# Redesigning a minibinder against an archaeal DUF86 protein

An asparagine stands among leucine, isoleucine and lysine side chains on a helix of the target, a DUF86 domain-containing protein from Archaea, offering its amide to a passing backbone. The starting design is a 66-residue minibinder.

Target sequence: MEKEREKRYRQKIDGLIDRLEFIEENFPASAEELKENRIIRKSLYKEFQEIAEIISDIAAMVTKDNKKTVEDDYSNIEKLCKALKLDKTLCSTLKRANGLRNVLIHEYNGINDDLAYESISEILPYLKLFANKIIEWLEKNF

Starting binder: QRKYRKVFTAESLINYFKRVPKRDFSKEKKKRLIISIFNLVINNPSEVGLSPEQFAKLLYLFSKVQ

Backbone model:
């Protein structure tokens, strides 16, 4: 039972790492390059959406494992931050990533690509730090 | 069970910083990004583990945005 739970966390963490590497390796040199290359643009937006979803899934799993009520993504991310003792800046960045995911999902044809490029660029180093934090948490708890 | 390598490292952060001056951002947006990343480093010293040489590289890259 605990090994099966660990396996589920590892699947999420593996997906997080893989997608972070993809975005990092394929991140365009400019917002103009992003706007001009539909394949790159759609791939980066999809990969970012998947990362944000993985973080939400991990937040719900950690919330449940800490015997707290699983609620909306924002509330679960807050509980994740407390459980992992994440600093204020990292925690606000995880919430920002969730917000950007919602924009990407709901306003696909209306997305400001310049703003998305800037936002993903700013968020990406913090998501790598989060990956370290969740890995550390996993190794302590399993 | 498999152990993971760290995702957030001094090397990955320095490589990321090398790209910031080349990005098509306004100077003000580049400055904000660099300051944010610099704060990330100084507030998380145990996660980054910078050598004196790596820290000097980071400060040099920070100065190029000024």
């Amino acid at each position: 039972m605990e090994k099966e739970r660990e396996k589920r966390y590892r699947q999420k963490i593996d997906g997080l790492i893989d997608r972070l590497e993809f975005i990092e390796e394929n991140f365009p040199a400019s917002a103009e390059e992003l706007k001009e290359n539909r394949i790159i643009r759609k791939s980066l937006y999809k990969e970012f959406q998947e990362i944000a979803e993985i973080i939400s899934d991990i937040a719900a799993m950690v919330t449940k494992d800490n015997k707290k009520t699983v609620e909306d993504d924002y509330s679960n991310i807050e509980k994740l931050c407390k459980a992992l003792k994440l600093d204020k800046t990292l925690c606000s960045t995880l919430k920002r990533a969730n917000g950007l995911r919602n924009v990407l999902i709901h306003e696909y044809n209306g997305i400001n690509d310049d703003l998305a490029y800037e936002s993903i660029s700013e968020i990406l180093p913090y998501l790598k730090l989060f990956a370290n934090k969740i890995i550390e948490w996993l190794e302590k708890n399993f | 069970q498999r152990k993971y390598r760290k995702v957030f490292t001094a090397e990955s952060l320095i490589n990321y910083f090398k790209r910031v001056p080349k990005r098509d951002f306004s100077k003000e947006k580049k400055k904000r990004l660099i300051i944010s990343i610099f704060n990330l480093v100084i507030n998380n010293p145990s996660e980054v583990g910078l050598s004196p040489e790596q820290f000097a590289k980071l400060l040099y890259l920070f100065s190029k945005v000024q």

That asparagine, N132, hydrogen bonds to the backbone of binder V7 and F8 in the N-terminal loop. Two binder helices extend the interface across target P125, Y126 and L129. All structures and binding outcomes here come from computational prediction, not measurement. Each round changes the incumbent, the best binder so far, and its changes carry forward only if the variant comes out ahead.

1. Changing Y to G at position 4, V to I at position 7 and D to Y at position 24 gives a poorer predicted binder. In the incumbent, Y4 lies against target R10, I13, I17 and I135 and hydrogen bonds to D14, while binder V7 meets target I17 and A131. The variant cannot be placed reliably. Losing the ring is a plausible cause, though the other changes may contribute.

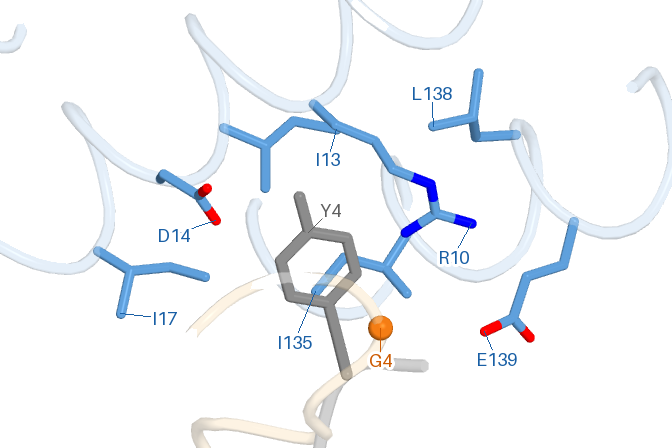
Y to G at position 4, with the old side chain gray, the new residue orange and target residues, including I13, D14 and I17, blue. In every panel, a dashed line is a polar contact in that particular model; the description keeps to bonds found in a majority of the models.

2. With F to L at position 8, R to K at position 32 and L to I at position 40, the variant comes out ahead in the prediction and becomes the incumbent. Binder L8 preserves the contacts with target K128, L129 and N132. Position 32 loses its salt bridge to target E118, and I40 keeps target Y126 but leaves P125. These contacts do not explain the gain.

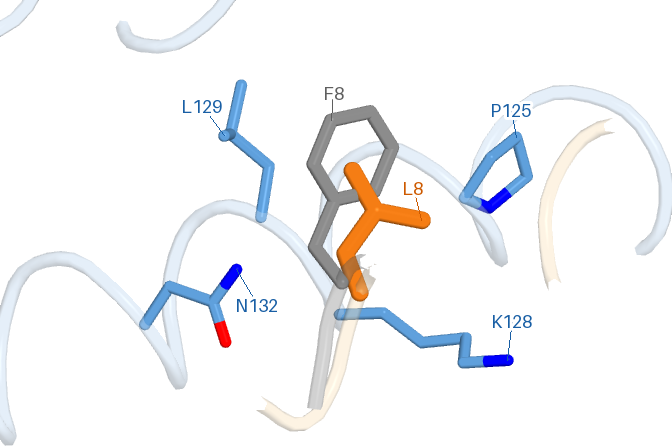
F to L at position 8, beside target K128, L129 and N132.

3. R to G at position 2 and N to H at position 44 make the modelled interaction much weaker. Binder R2 forms a salt bridge with target D14, and N44 hydrogen bonds to target K133. Without them, no dependable binding arrangement emerges, and either loss could be responsible.

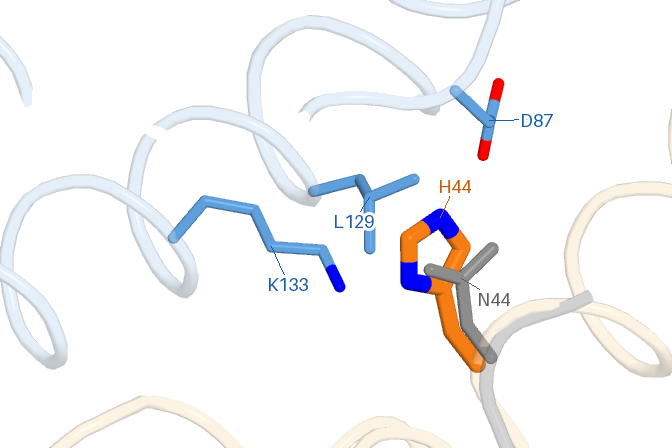
N to H at position 44, overlaid on the earlier pose near target L129 and K133.

4. L to I at position 8 with P to Q at position 21 is computed to be strongly unfavorable. Binder L8 rests on target K128 and L129 with its backbone bonded to N132, whereas P21 only grazes the target. The variant's placement is uncertain. Isoleucine branches next to the backbone, unlike leucine or phenylalanine, and may crowd that bond.

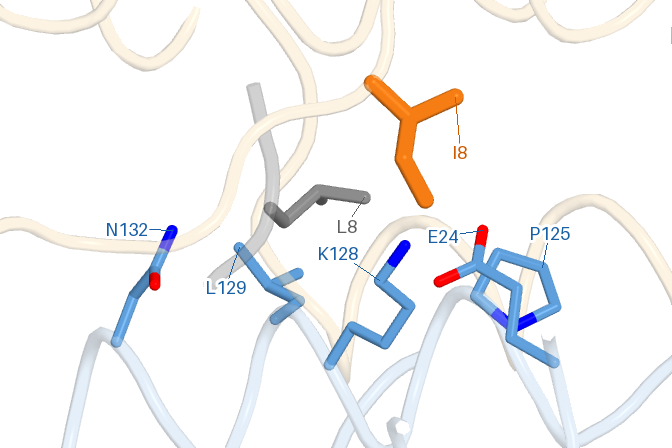
L to I at position 8, overlaid on the earlier pose near target K128, L129 and N132.

5. Changing Y to I at position 4 and L to N at position 13 yields a far poorer predicted binder, with no convincing docked position. Isoleucine is hydrophobic but cannot reproduce tyrosine's side-chain hydrogen bonds to target D14 and the R10 backbone. Binder L13 hardly reaches the target, so any effect there may involve the binder's own fold.

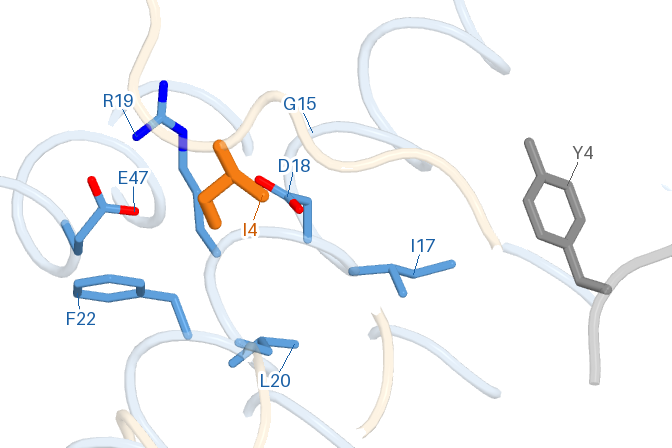
Y to I at position 4, overlaid on the earlier pose with target I17, D18 and L20.

6. K to D at position 3, Y to F at position 4 and L to M at position 13 put the variant far behind in the prediction. Its pose is unresolved. Phenylalanine keeps the ring but lacks the hydroxyl, suggesting that the bond to target D14 matters. However, binder D3 could also be repelled by target E139.

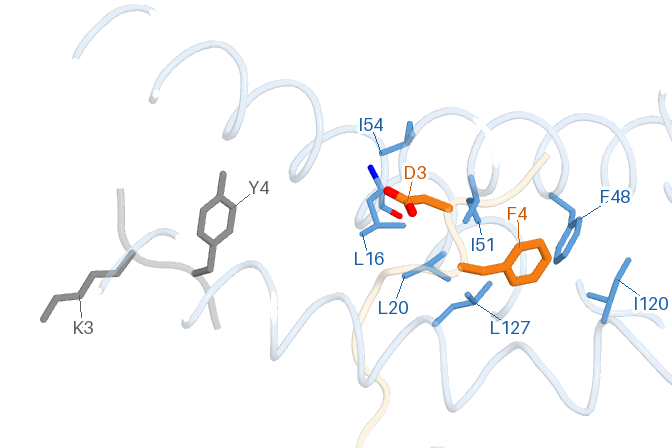
Y to F at position 4 and K to D at position 3, overlaid on the earlier pose with target L16, L20 and F48.

7. After S to H at position 12, R to S at position 23 and E to L at position 47, the modelled interaction gets stronger, and all three are kept. Binder E47 pairs with target K133 but also sits near the negative E136. Leucine lies against both, so relief of repulsion may outweigh the lost salt bridge. Positions 12 and 23 make little or no contact, while binder Y16 moves its hydrogen bond from target S121 to K128.

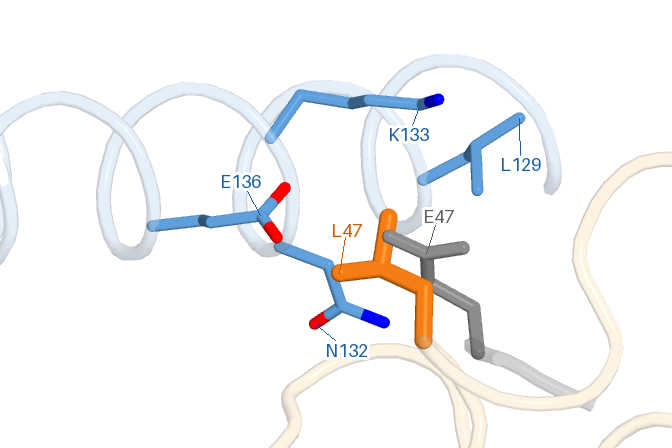
E to L at position 47, beside target N132, K133 and E136.

8. K to R at position 6, D to S at position 24 and S to T at position 36 are together computed to be highly unfavorable. Binder S36 hydrogen bonds to target Y126 through both side chain and backbone. Threonine merely leans on that ring, perhaps because its extra methyl group disturbs the geometry. Positions 6 and 24 remain marginal contacts.

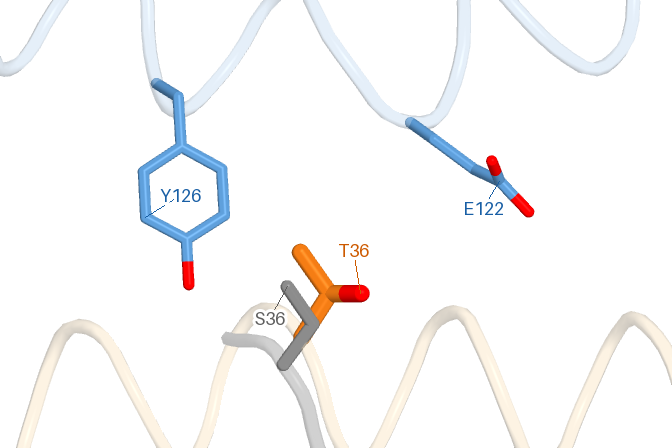
S to T at position 36, beside target E122 and Y126.

9. Q to G at position 1 and N to K at position 15 produce a better predicted binder, the new incumbent. Where binder N15 has no lasting contact, the longer, positive lysine forms a salt bridge with target E24, and binder Y16 switches its hydrogen bond to that glutamate. This polar cluster seems a likelier source of the gain than G1, which loosens contact with target R10.

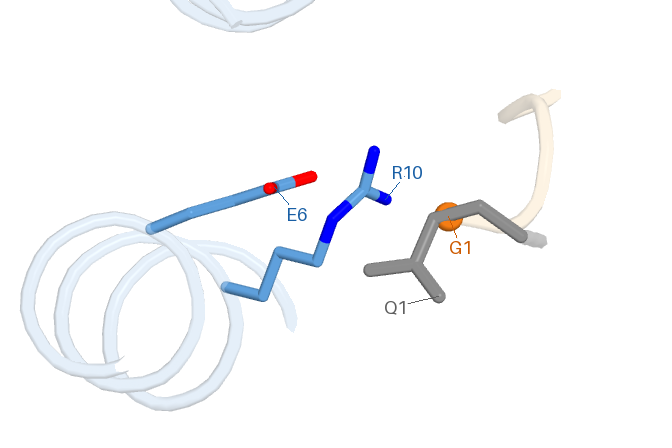
Q to G at position 1, beside target E6 and R10.

10. With R to L at position 5 and D to N at position 24, the design comes out far behind in the prediction. Position 5 only brushes target I135 before and after, and binder N24 actually gains a hydrogen bond to target E32. The contacts leave this decline unexplained.

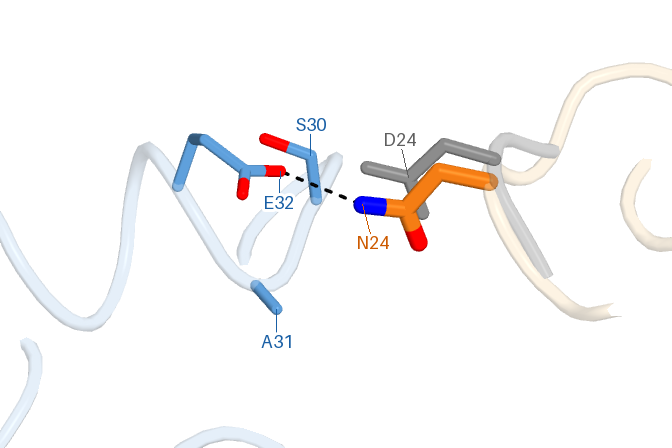
D to N at position 24, beside target S30, A31 and E32.

11. K to R at position 3 and V to M at position 48 weaken the modelled interaction. Either basic residue just skims target E139, and methionine loses valine's faint contact with target N132. Such small differences offer no clear cause.

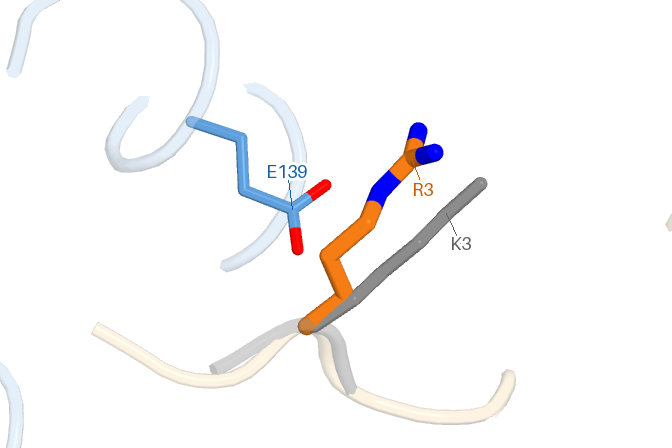
K to R at position 3, beside target E139.

12. Pairing L to I at position 8 with D to A at position 24 gives a much poorer predicted binder. As in round 4, replacing the leucine beside target K128 and L129 accompanies the loss of a reliable pose. The repetition casts more suspicion on isoleucine, although neither round isolates it.

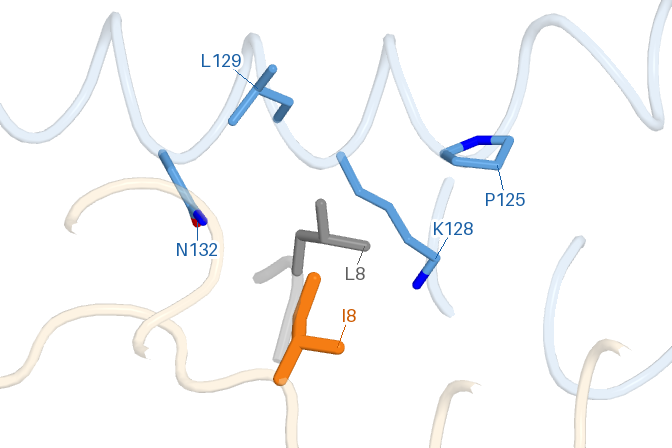
L to I at position 8, overlaid on the earlier pose near target P125, L129 and N132.

13. V to E at position 7 and S to M at position 36 are computed to be very unfavorable, leaving no trustworthy complex. Binder V7 sits against target I17, K128 and A131, a largely nonpolar setting where burying a carboxylate is probably costly. Methionine also removes the hydroxyl that bonds to target Y126.

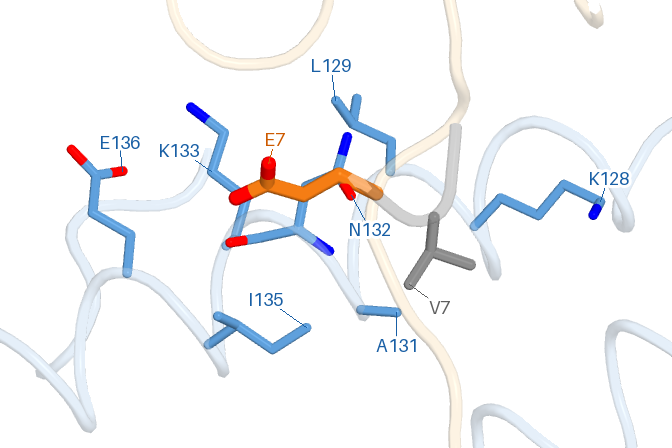
V to E at position 7, overlaid on the earlier pose near target K128, A131 and N132.

14. Following D to S at position 24 and F to E at position 25, the modelled interaction gets far weaker. Binder F25 covers target Y117, E118 and S121, but neither new residue holds a contact, and binder Y16 leaves target E24. Glutamate plausibly sacrifices nonpolar packing while being repelled by E118.

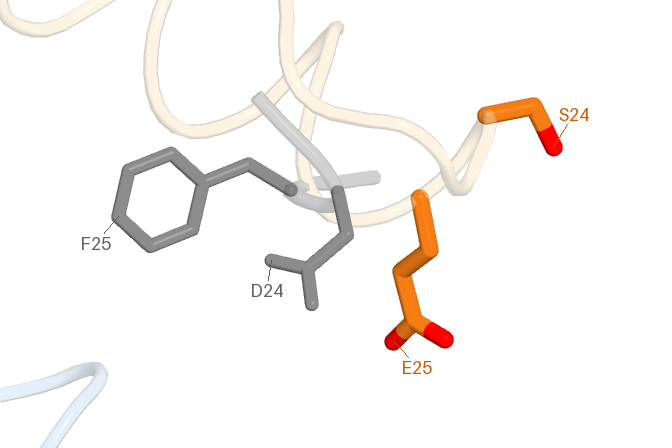
F to E at position 25 and D to S at position 24, with the old binder overlaid on the new pose and no target residue close enough to draw.

15. R to A at position 2 and Y to L at position 16 leave the variant far behind in the prediction, without a settled pose. Alanine cannot form the salt bridge to target D14, and leucine cannot supply tyrosine's hydrogen bond to target E24. Either loss may account for the result.

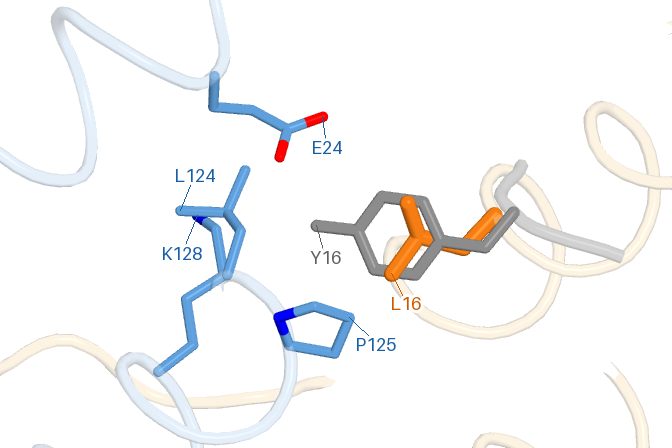
Y to L at position 16, overlaid on the earlier pose near target E24, P125 and K128.

16. K to R at position 6 with F to L at position 25 is computed to be favorable, and both are retained. Binder R6 settles against target N132, while L25 maintains contact with target Y117 and E118. Binder D24 gains a hydrogen bond to the target's A31 backbone, perhaps because its smaller neighbor lets the loop approach. R6 also appears in round 8, which suggests that the other changes caused that decline.

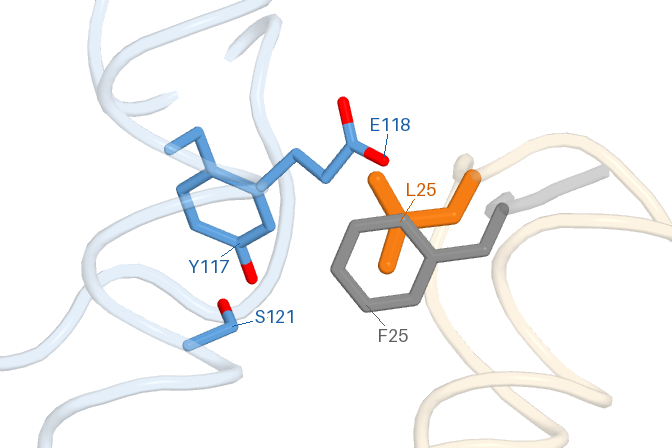
F to L at position 25, beside target Y117, E118 and S121.

The best design combines the changes of rounds 2, 7, 9 and 16 and is a far better predicted binder than the start.

Final binder: GRKYRRVLTAEHLIKYFKRVPKSDLSKEKKKKLIISIFNIVINNPSLVGLSPEQFAKLLYLFSKVQ

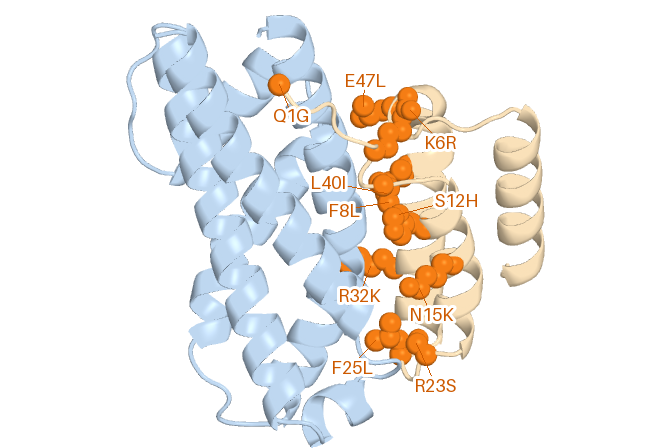
The final complex, with the target pale blue, the binder pale orange and side chains that differ from the start as orange spheres.

The predictions favor an N-terminal binder loop with arginine at position 2 for target D14, and tyrosine at 4 to bond to D14 while covering I13, I17 and I135. Valine at 7 and leucine at 8 supply nonpolar packing and present their backbone to target N132. Farther along the binder, they favor lysine at 15 and tyrosine at 16 for target E24, aspartate at 24 near the target's A31 backbone, and serine at 36 beside target Y126. Hydrophobic side chains suit positions 25, 40 and 47, facing target Y117, Y126 and K133 respectively.

The predictions disfavor designs that replace binder R2, Y4, Y16, D24, S36 or N44, put isoleucine at 8, or place glutamate at 7 or 25. Because every round combines changes, each preference for a single position remains an inference.